Side-chain substitutions in a minibinder against a DjlA domain protein

The starting design was a helical minibinder of 63 residues, set against a co-chaperone DjlA N-terminal domain-containing protein from Cytophagales. All structures and binding changes described here were predicted by computation, not observed in experiments.

Target sequence: MKKKNQSLLYFKNLYLVALADGKITREETTLLDEFAHKMGITPQEKEVVRENANFMEFFVPREMKDRLQHLESLIQMMTIDGEIHEKEYRLCLNYANRSGCDQLVLDMLIEKVAEGKH

Starting binder sequence: MSEEEAFREFMERLRRLVRKYLGLEGASDEEIDRKIAKYSERNPRAFRALFADFLRKLRERRQ

Predicted complex (target, then binder):
Amino acid sequence: MKKKNQSLLYFKNLYLVALADGKITREETTLLDEFAHKMGITPQEKEVVRENANFMEFFVPREMKDRLQHLESLIQMMTIDGEIHEKEYRLCLNYANRSGCDQLVLDMLIEKVAEGKH
Amino acid sequence: MSEEEAFREFMERLRRLVRKYLGLEGASDEEIDRKIAKYSERNPRAFRALFADFLRKLRERRQ
Repeated sequence: MKKKNQSLLYFKNLYLVALADGKITREETTLLDEFAHKMGITPQEKEVVRENANFMEFFVPREMKDRLQHLESLIQMMTIDGEIHEKEYRLCLNYANRSGCDQLVLDMLIEKVAEGKH
Repeated sequence: MSEEEAFREFMERLRRLVRKYLGLEGASDEEIDRKIAKYSERNPRAFRALFADFLRKLRERRQ
């Protein structure tokens, strides 16, 4: 099923953002587990991602609706600690540019998430 | 194409992206322009770089 493969690629992207500064915080671990649960990612699949993260590159989905939804998740991961770390931002910016979204739009989305509008 | 015309096209593109990604399809151009202006005031180098990149891509399209 192509949906399952795409979920693994999304989870990998989220993991790469969390790992960007070399350590995954408790807040990031909790959020990763929530994403894994929602996506149906098994413990074995999480282990595969963890073991291979250093050799993986960002996945950008083909469909625009999927790009936007995933960008929001990446921003949530980047902002969970209340701080924005440069390496996480640069990964999210790379994704945004490859998704057809400019830095201006990324920065505006980050501000929107930070304002806590749920 | 003049630089003024290129900037108009750049702003039209930015408005489309802002509306799409921020869910502001019903917003007036004035509202969108105010958000873009606020960004450019806070991030002048980033904004100028966006326009420079747009110009480069425009010149590539015409060659």

On the binder's first helix, Y21 lay against target residues M64, L68, C101 and V105 and hydrogen-bonded to the backbone of S99. Nearby, K20 met the target's M64, V18 its M108, and L22 its M108 and L109, while R13 formed a salt bridge with its loop residue D102. From the second helix, Y39 reached target L104 and D107, and R42 paired with E111. The third helix placed F47 on target L104, and L50 on D102 and L104.

Each mutant was built on the best design so far, called the baseline, and compared with it. All substitutions were in the binder, and residues numbered 64 or higher belong to the target.

The first mutant, V18→I/Y21→V/Y39→K, changed the valine on target M108 and both interface tyrosines. After these substitutions, the binder was predicted to hold the target far more loosely than the baseline did. It had no reliable bound position. Losing the rings and their hydrogen bonds was a plausible cause, though no single substitution could be blamed.

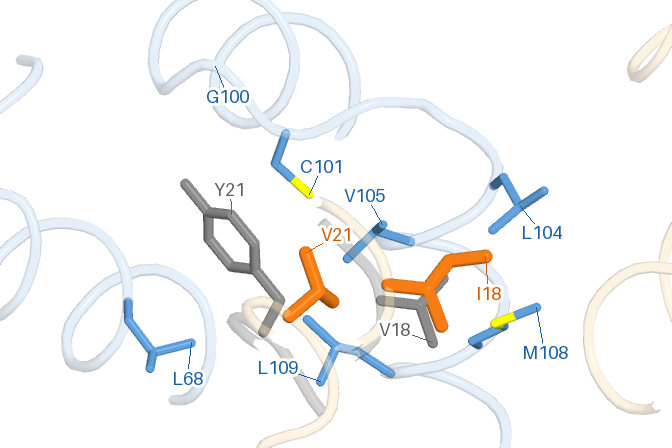
Y21→V and V18→I overlaid on the earlier pose near target L68, V105 and M108, with old side chains gray, new ones orange and target residues blue. The close-ups each come from a single predicted structure, whose polar contacts are dashed; the text follows the consensus of the predictions, so the two can differ.

I36→Y replaced a second-helix residue that only grazed target L104 and M108. The binder bearing it was modelled to engage the target much less tightly than the baseline. With no dependable complex to inspect, one could only suppose that tyrosine was too bulky for this spot.

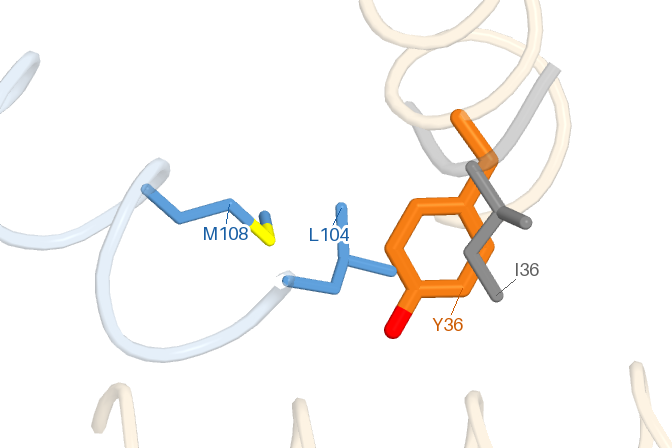
I36→Y beside target L104 and M108.

In L17→M/K20→R/K38→H, the old leucine had brushed target G100, D102 and V105, K20 had rested on M64, and K38 had lacked a steady partner. The combination sharply weakened predicted affinity. The binder could not be placed with confidence, so contacts offered no explanation.

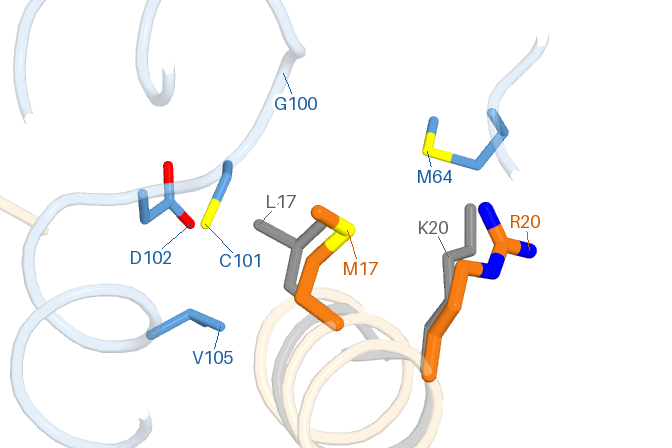
L17→M and K20→R near target M64, D102 and V105.

F47→H altered the third-helix ring that leaned on target L104. This mutant underperformed the baseline by a wide computed margin and settled into no clear binding mode. Histidine is smaller and more polar than phenylalanine, and probably made a poorer cover for a leucine.

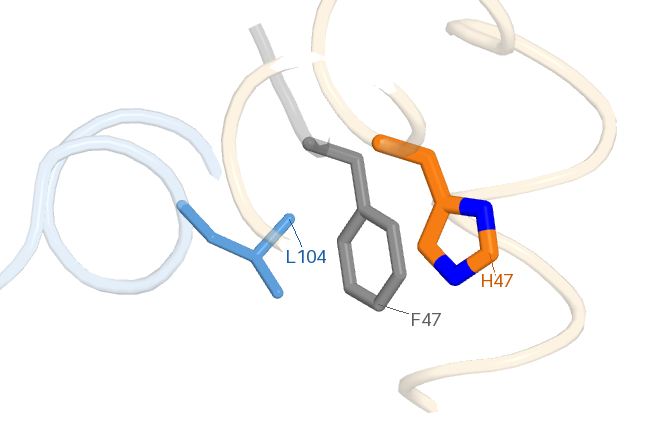
F47→H next to target L104.

L17→Q put an amide in place of the leucine that skimmed target G100, D102 and V105. Relative to the baseline, it was predicted to favor complex formation. Q17 hydrogen-bonded to both the backbone and side chain of D102 and packed against D102 and V105. Loops often leave polar groups exposed, and glutamine apparently satisfied some that leucine could not. Elsewhere, binder L14 gained contact with D102, and Y39 moved its hydrogen bond from D107 to E111. This mutant became the baseline.

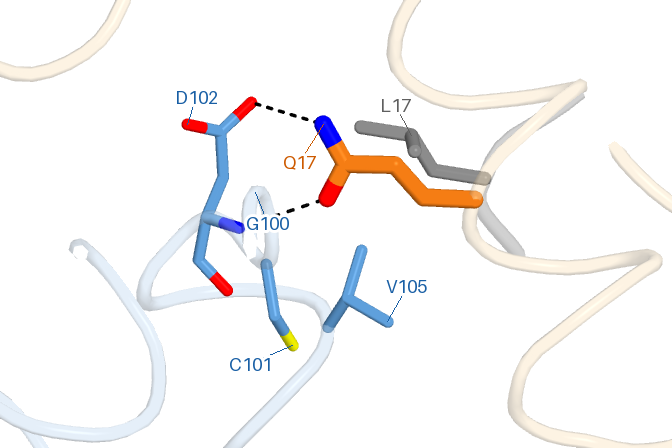
L17→Q with target G100, C101, D102 and V105.

I36→L/S40→R/F47→I changed two residues at the fringe of target L104 and the ring resting on it. After these substitutions, the binder was expected to grip the target more loosely than the baseline did. L36 reached M108, R40 found no lasting partner, and I47 still met L104, while L14 lost D102. These shifts did not single out a cause.

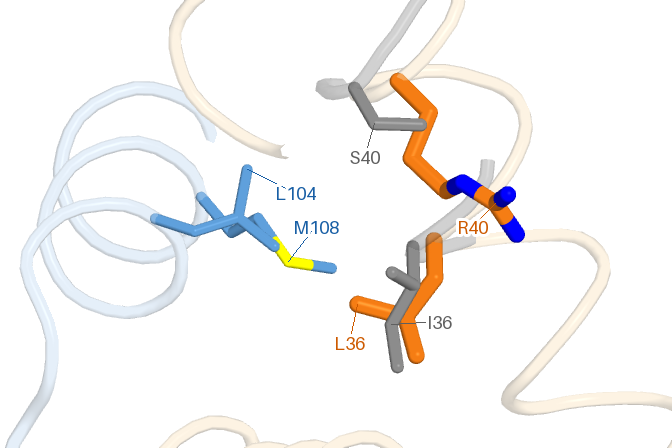
I36→L and S40→R near target L104 and M108.

K35→F exchanged a second-helix lysine that scarcely reached target M108. The resulting binder was predicted to engage the target far less tightly than the baseline, and no trustworthy pose emerged to show why. A nearby methionine was evidently not enough to make an aromatic ring useful.

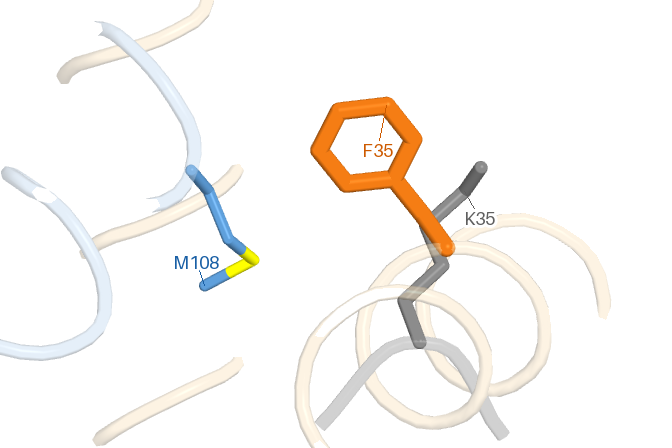
K35→F beside target M108.

L22→V shortened a residue that contacted target M108, L109 and K112. It left computed affinity about as it was, and the baseline kept L22. Valine retained M108 and the hydrogen bond from its own backbone to K112, but gave up the other packing. Binder I36 now met M108, which may have offset the loss.

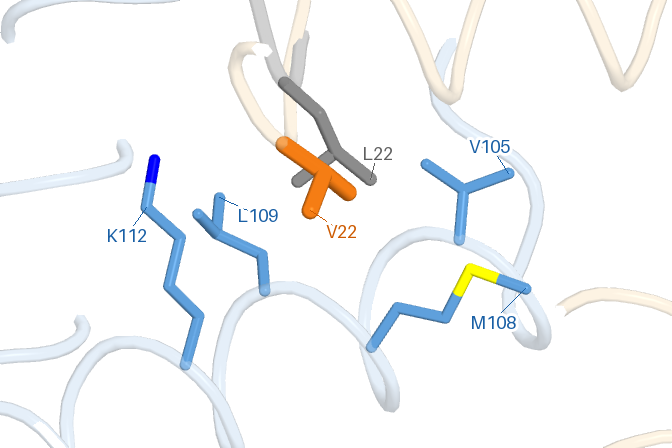
L22→V among target V105, M108, L109 and K112.

F47→I, this time alone, removed the ring from target L104. In the prediction, the mutant fell far short of the baseline and lacked a well-defined pose. Together with the histidine result, this suggested a need for a large, flat, nonpolar face. The same substitution had cost less alongside I36→L/S40→R, so those changes may have partly compensated.

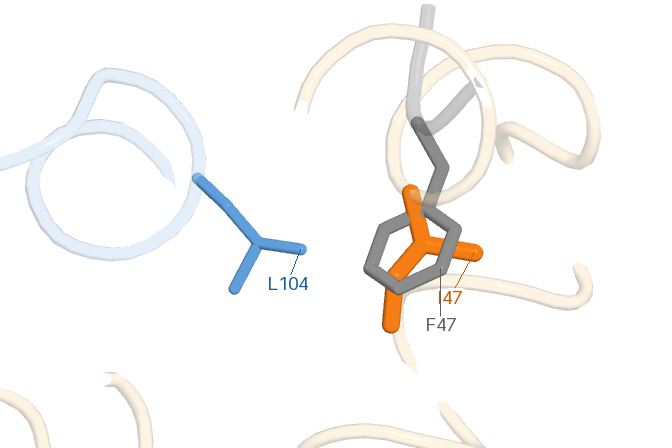
F47→I next to target L104.

Q17→H/I36→H/R42→D altered the glutamine bonded to target D102, the isoleucine bordering L104 and the arginine paired with E111. Relative to the baseline, the set was computed to strongly disfavor complex formation. No convincing arrangement was found. Aspartate could have repelled E111, and histidine may have missed the loop hydrogen bonds, but the effects could not be separated.

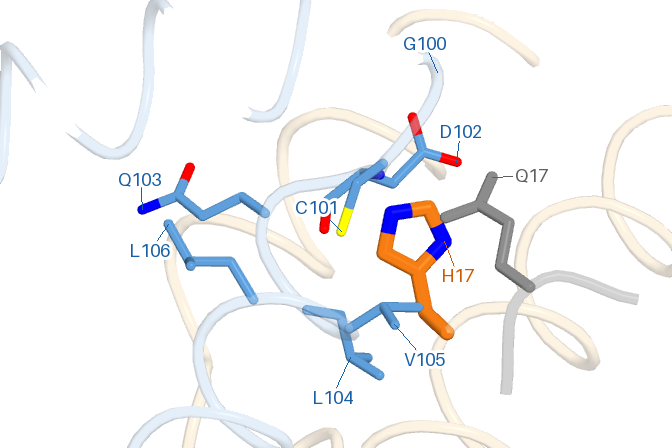
Q17→H overlaid on the earlier pose, along target G100 through L106.

L14→S replaced a first-helix leucine lying against target D102. Afterward, the modelled binder held on about as tightly as the baseline, which stayed unchanged. S14 made no consistent contact, and Q17 lost its bond to the D102 side chain. However, Q17 gained one to the G100 backbone and Y39 one to D107, so the changes perhaps balanced.

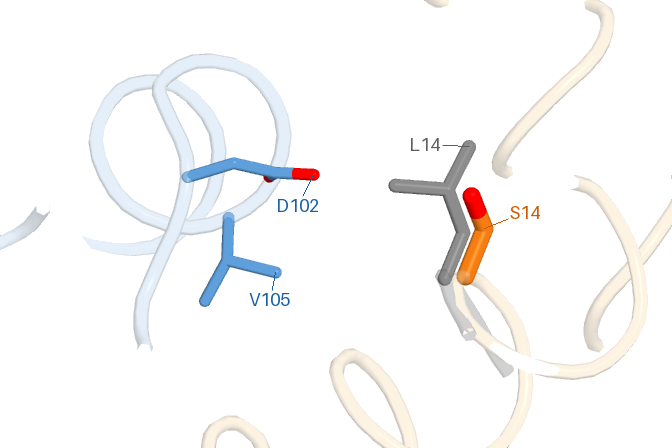
L14→S near target D102 and V105.

L50→V trimmed the third-helix leucine that also touched target D102. This weakened predicted affinity. Valine made only glancing contact with Q103 and L104, and binder Y39 switched its hydrogen bond from E111 to D107. The shorter side chain probably could not reach D102, and valine is also less suited to helices.

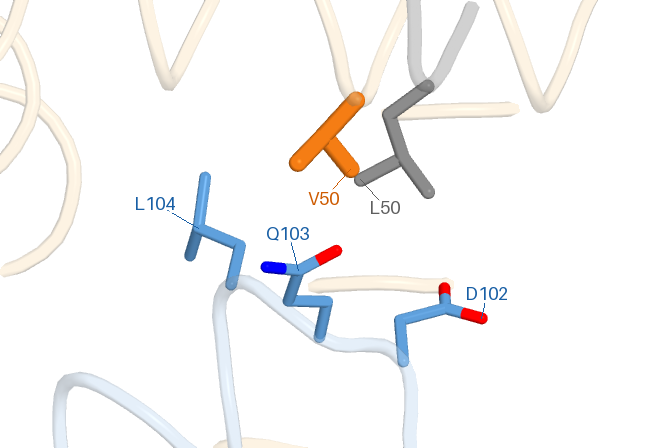
L50→V with target D102, Q103 and L104.

R13→L removed the charge that formed a salt bridge with target D102. The binder bearing it was predicted to underperform the baseline severely. Although its placement was too uncertain to read contacts from, the likely reason was that leucine could offer the aspartate neither an opposite charge nor hydrogen bonds.

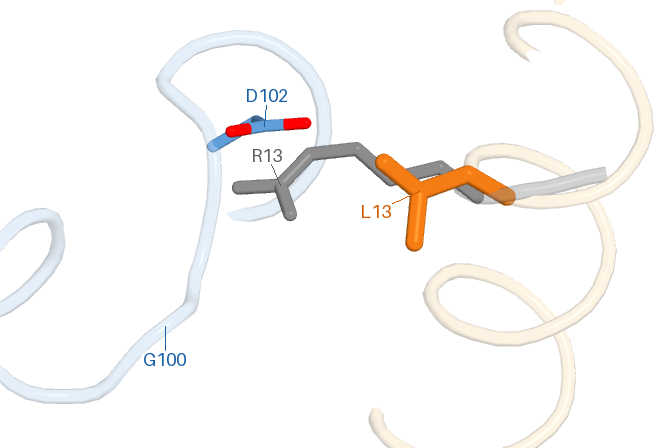
R13→L near target G100 and D102.

K20→F replaced a lysine that, in this baseline, only brushed target L68. The substitution seemed to favor complex formation in the model. F20 packed against both M64 and L68, whose nonpolar side chains presumably suited a ring better than a flexible, charged chain. It joined Q17 in the baseline.

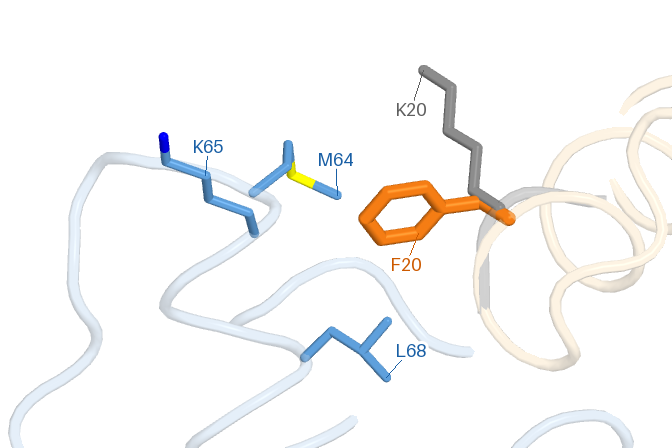
K20→F with target M64, K65 and L68.

V18→I/Y21→W/R61→A changed the valine on target M108, the tyrosine that contacted L68, L71, C101, V105 and the S99 backbone, and an arginine with no regular target partner. After these substitutions, the binder was predicted to hold the target more tightly than the baseline did. W21 kept the tyrosine's packing, extended it to M64, R67, S99 and G100, and hydrogen-bonded to the G100 backbone instead. I18 stayed on M108, A61 remained uninvolved, and Y39 traded M108 and E111 for a hydrogen bond to D107. The larger indole may have filled the space between helices and loop more fully, but it was never tested alone. All three substitutions were carried forward.

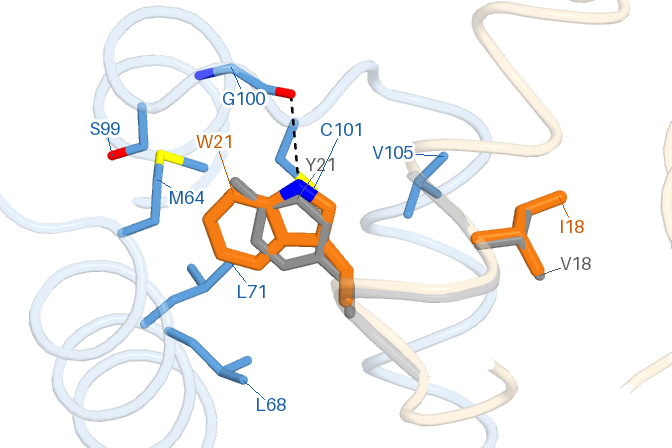
Y21→W and V18→I with target M64, L68, L71, S99, G100 and V105.

L14→M/Q17→K/K35→N replaced a leucine now at the edge of target D102 and L104, the glutamine bonded to G100 and D102, and the lysine skirting M108. This binder was computed to engage the target far less tightly than the baseline. M14 met L104 and N35 met M108. K17 formed a salt bridge with D102, but the hydrogen bonds to the loop backbone vanished, as did the R13 salt bridge. Lysine may simply have taken over the arginine's partner while leaving the glutamine's role unfilled, though the other substitutions could have contributed.

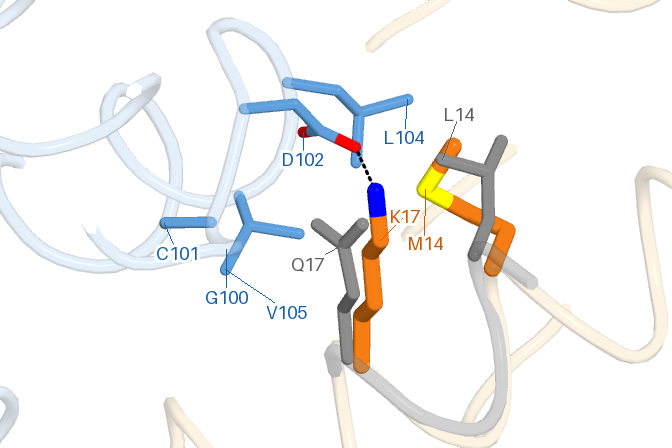
Q17→K and L14→M near target G100, D102, L104 and V105.

The best design overall carried L17→Q/V18→I/K20→F/Y21→W/R61→A. It was predicted to bind far better than the starting design, with a confidently modelled interface.

Final binder sequence: MSEEEAFREFMERLRRQIRFWLGLEGASDEEIDRKIAKYSERNPRAFRALFADFLRKLREARQ

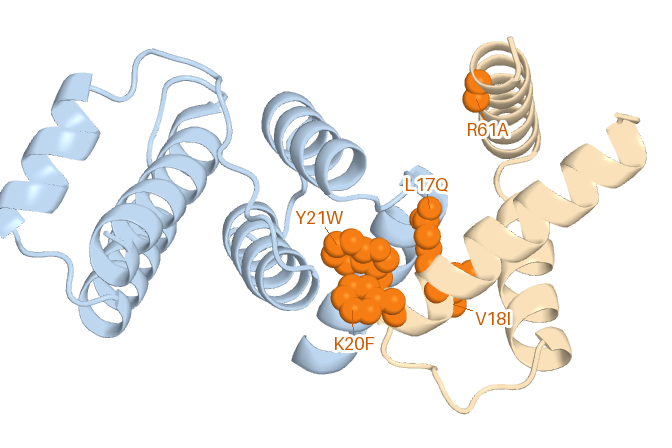
The whole final complex, with the target pale blue, the binder pale orange and side chains that differ from the start as orange spheres.

Against this target, the predictions favored a first helix that combined polar recognition of the loop with broad nonpolar packing beside it. At the loop, that meant arginine at binder position 13 to pair with target D102, and glutamine at 17 to hydrogen-bond with the backbone. On the patch around target M64, L68 and L71, it meant large aromatics, with phenylalanine at 20 supported on its own and tryptophan at 21 only as part of a combination. Aliphatic residues at 18 and 22 covered target M108, and there was room for valine at 22 or serine at 14.

On the other helices, the predictions favored keeping binder F47 on target L104 and L50 within reach of D102. Binder Y39 and R42 supplied partners for target D107 and E111, although neither was changed alone. The modelled results argued against removing the charge at 13, shrinking 47 or 50, and placing aromatic rings at the marginal positions 35 and 36. They also gave no support to combinations that replaced Q17, even one that created a new salt bridge.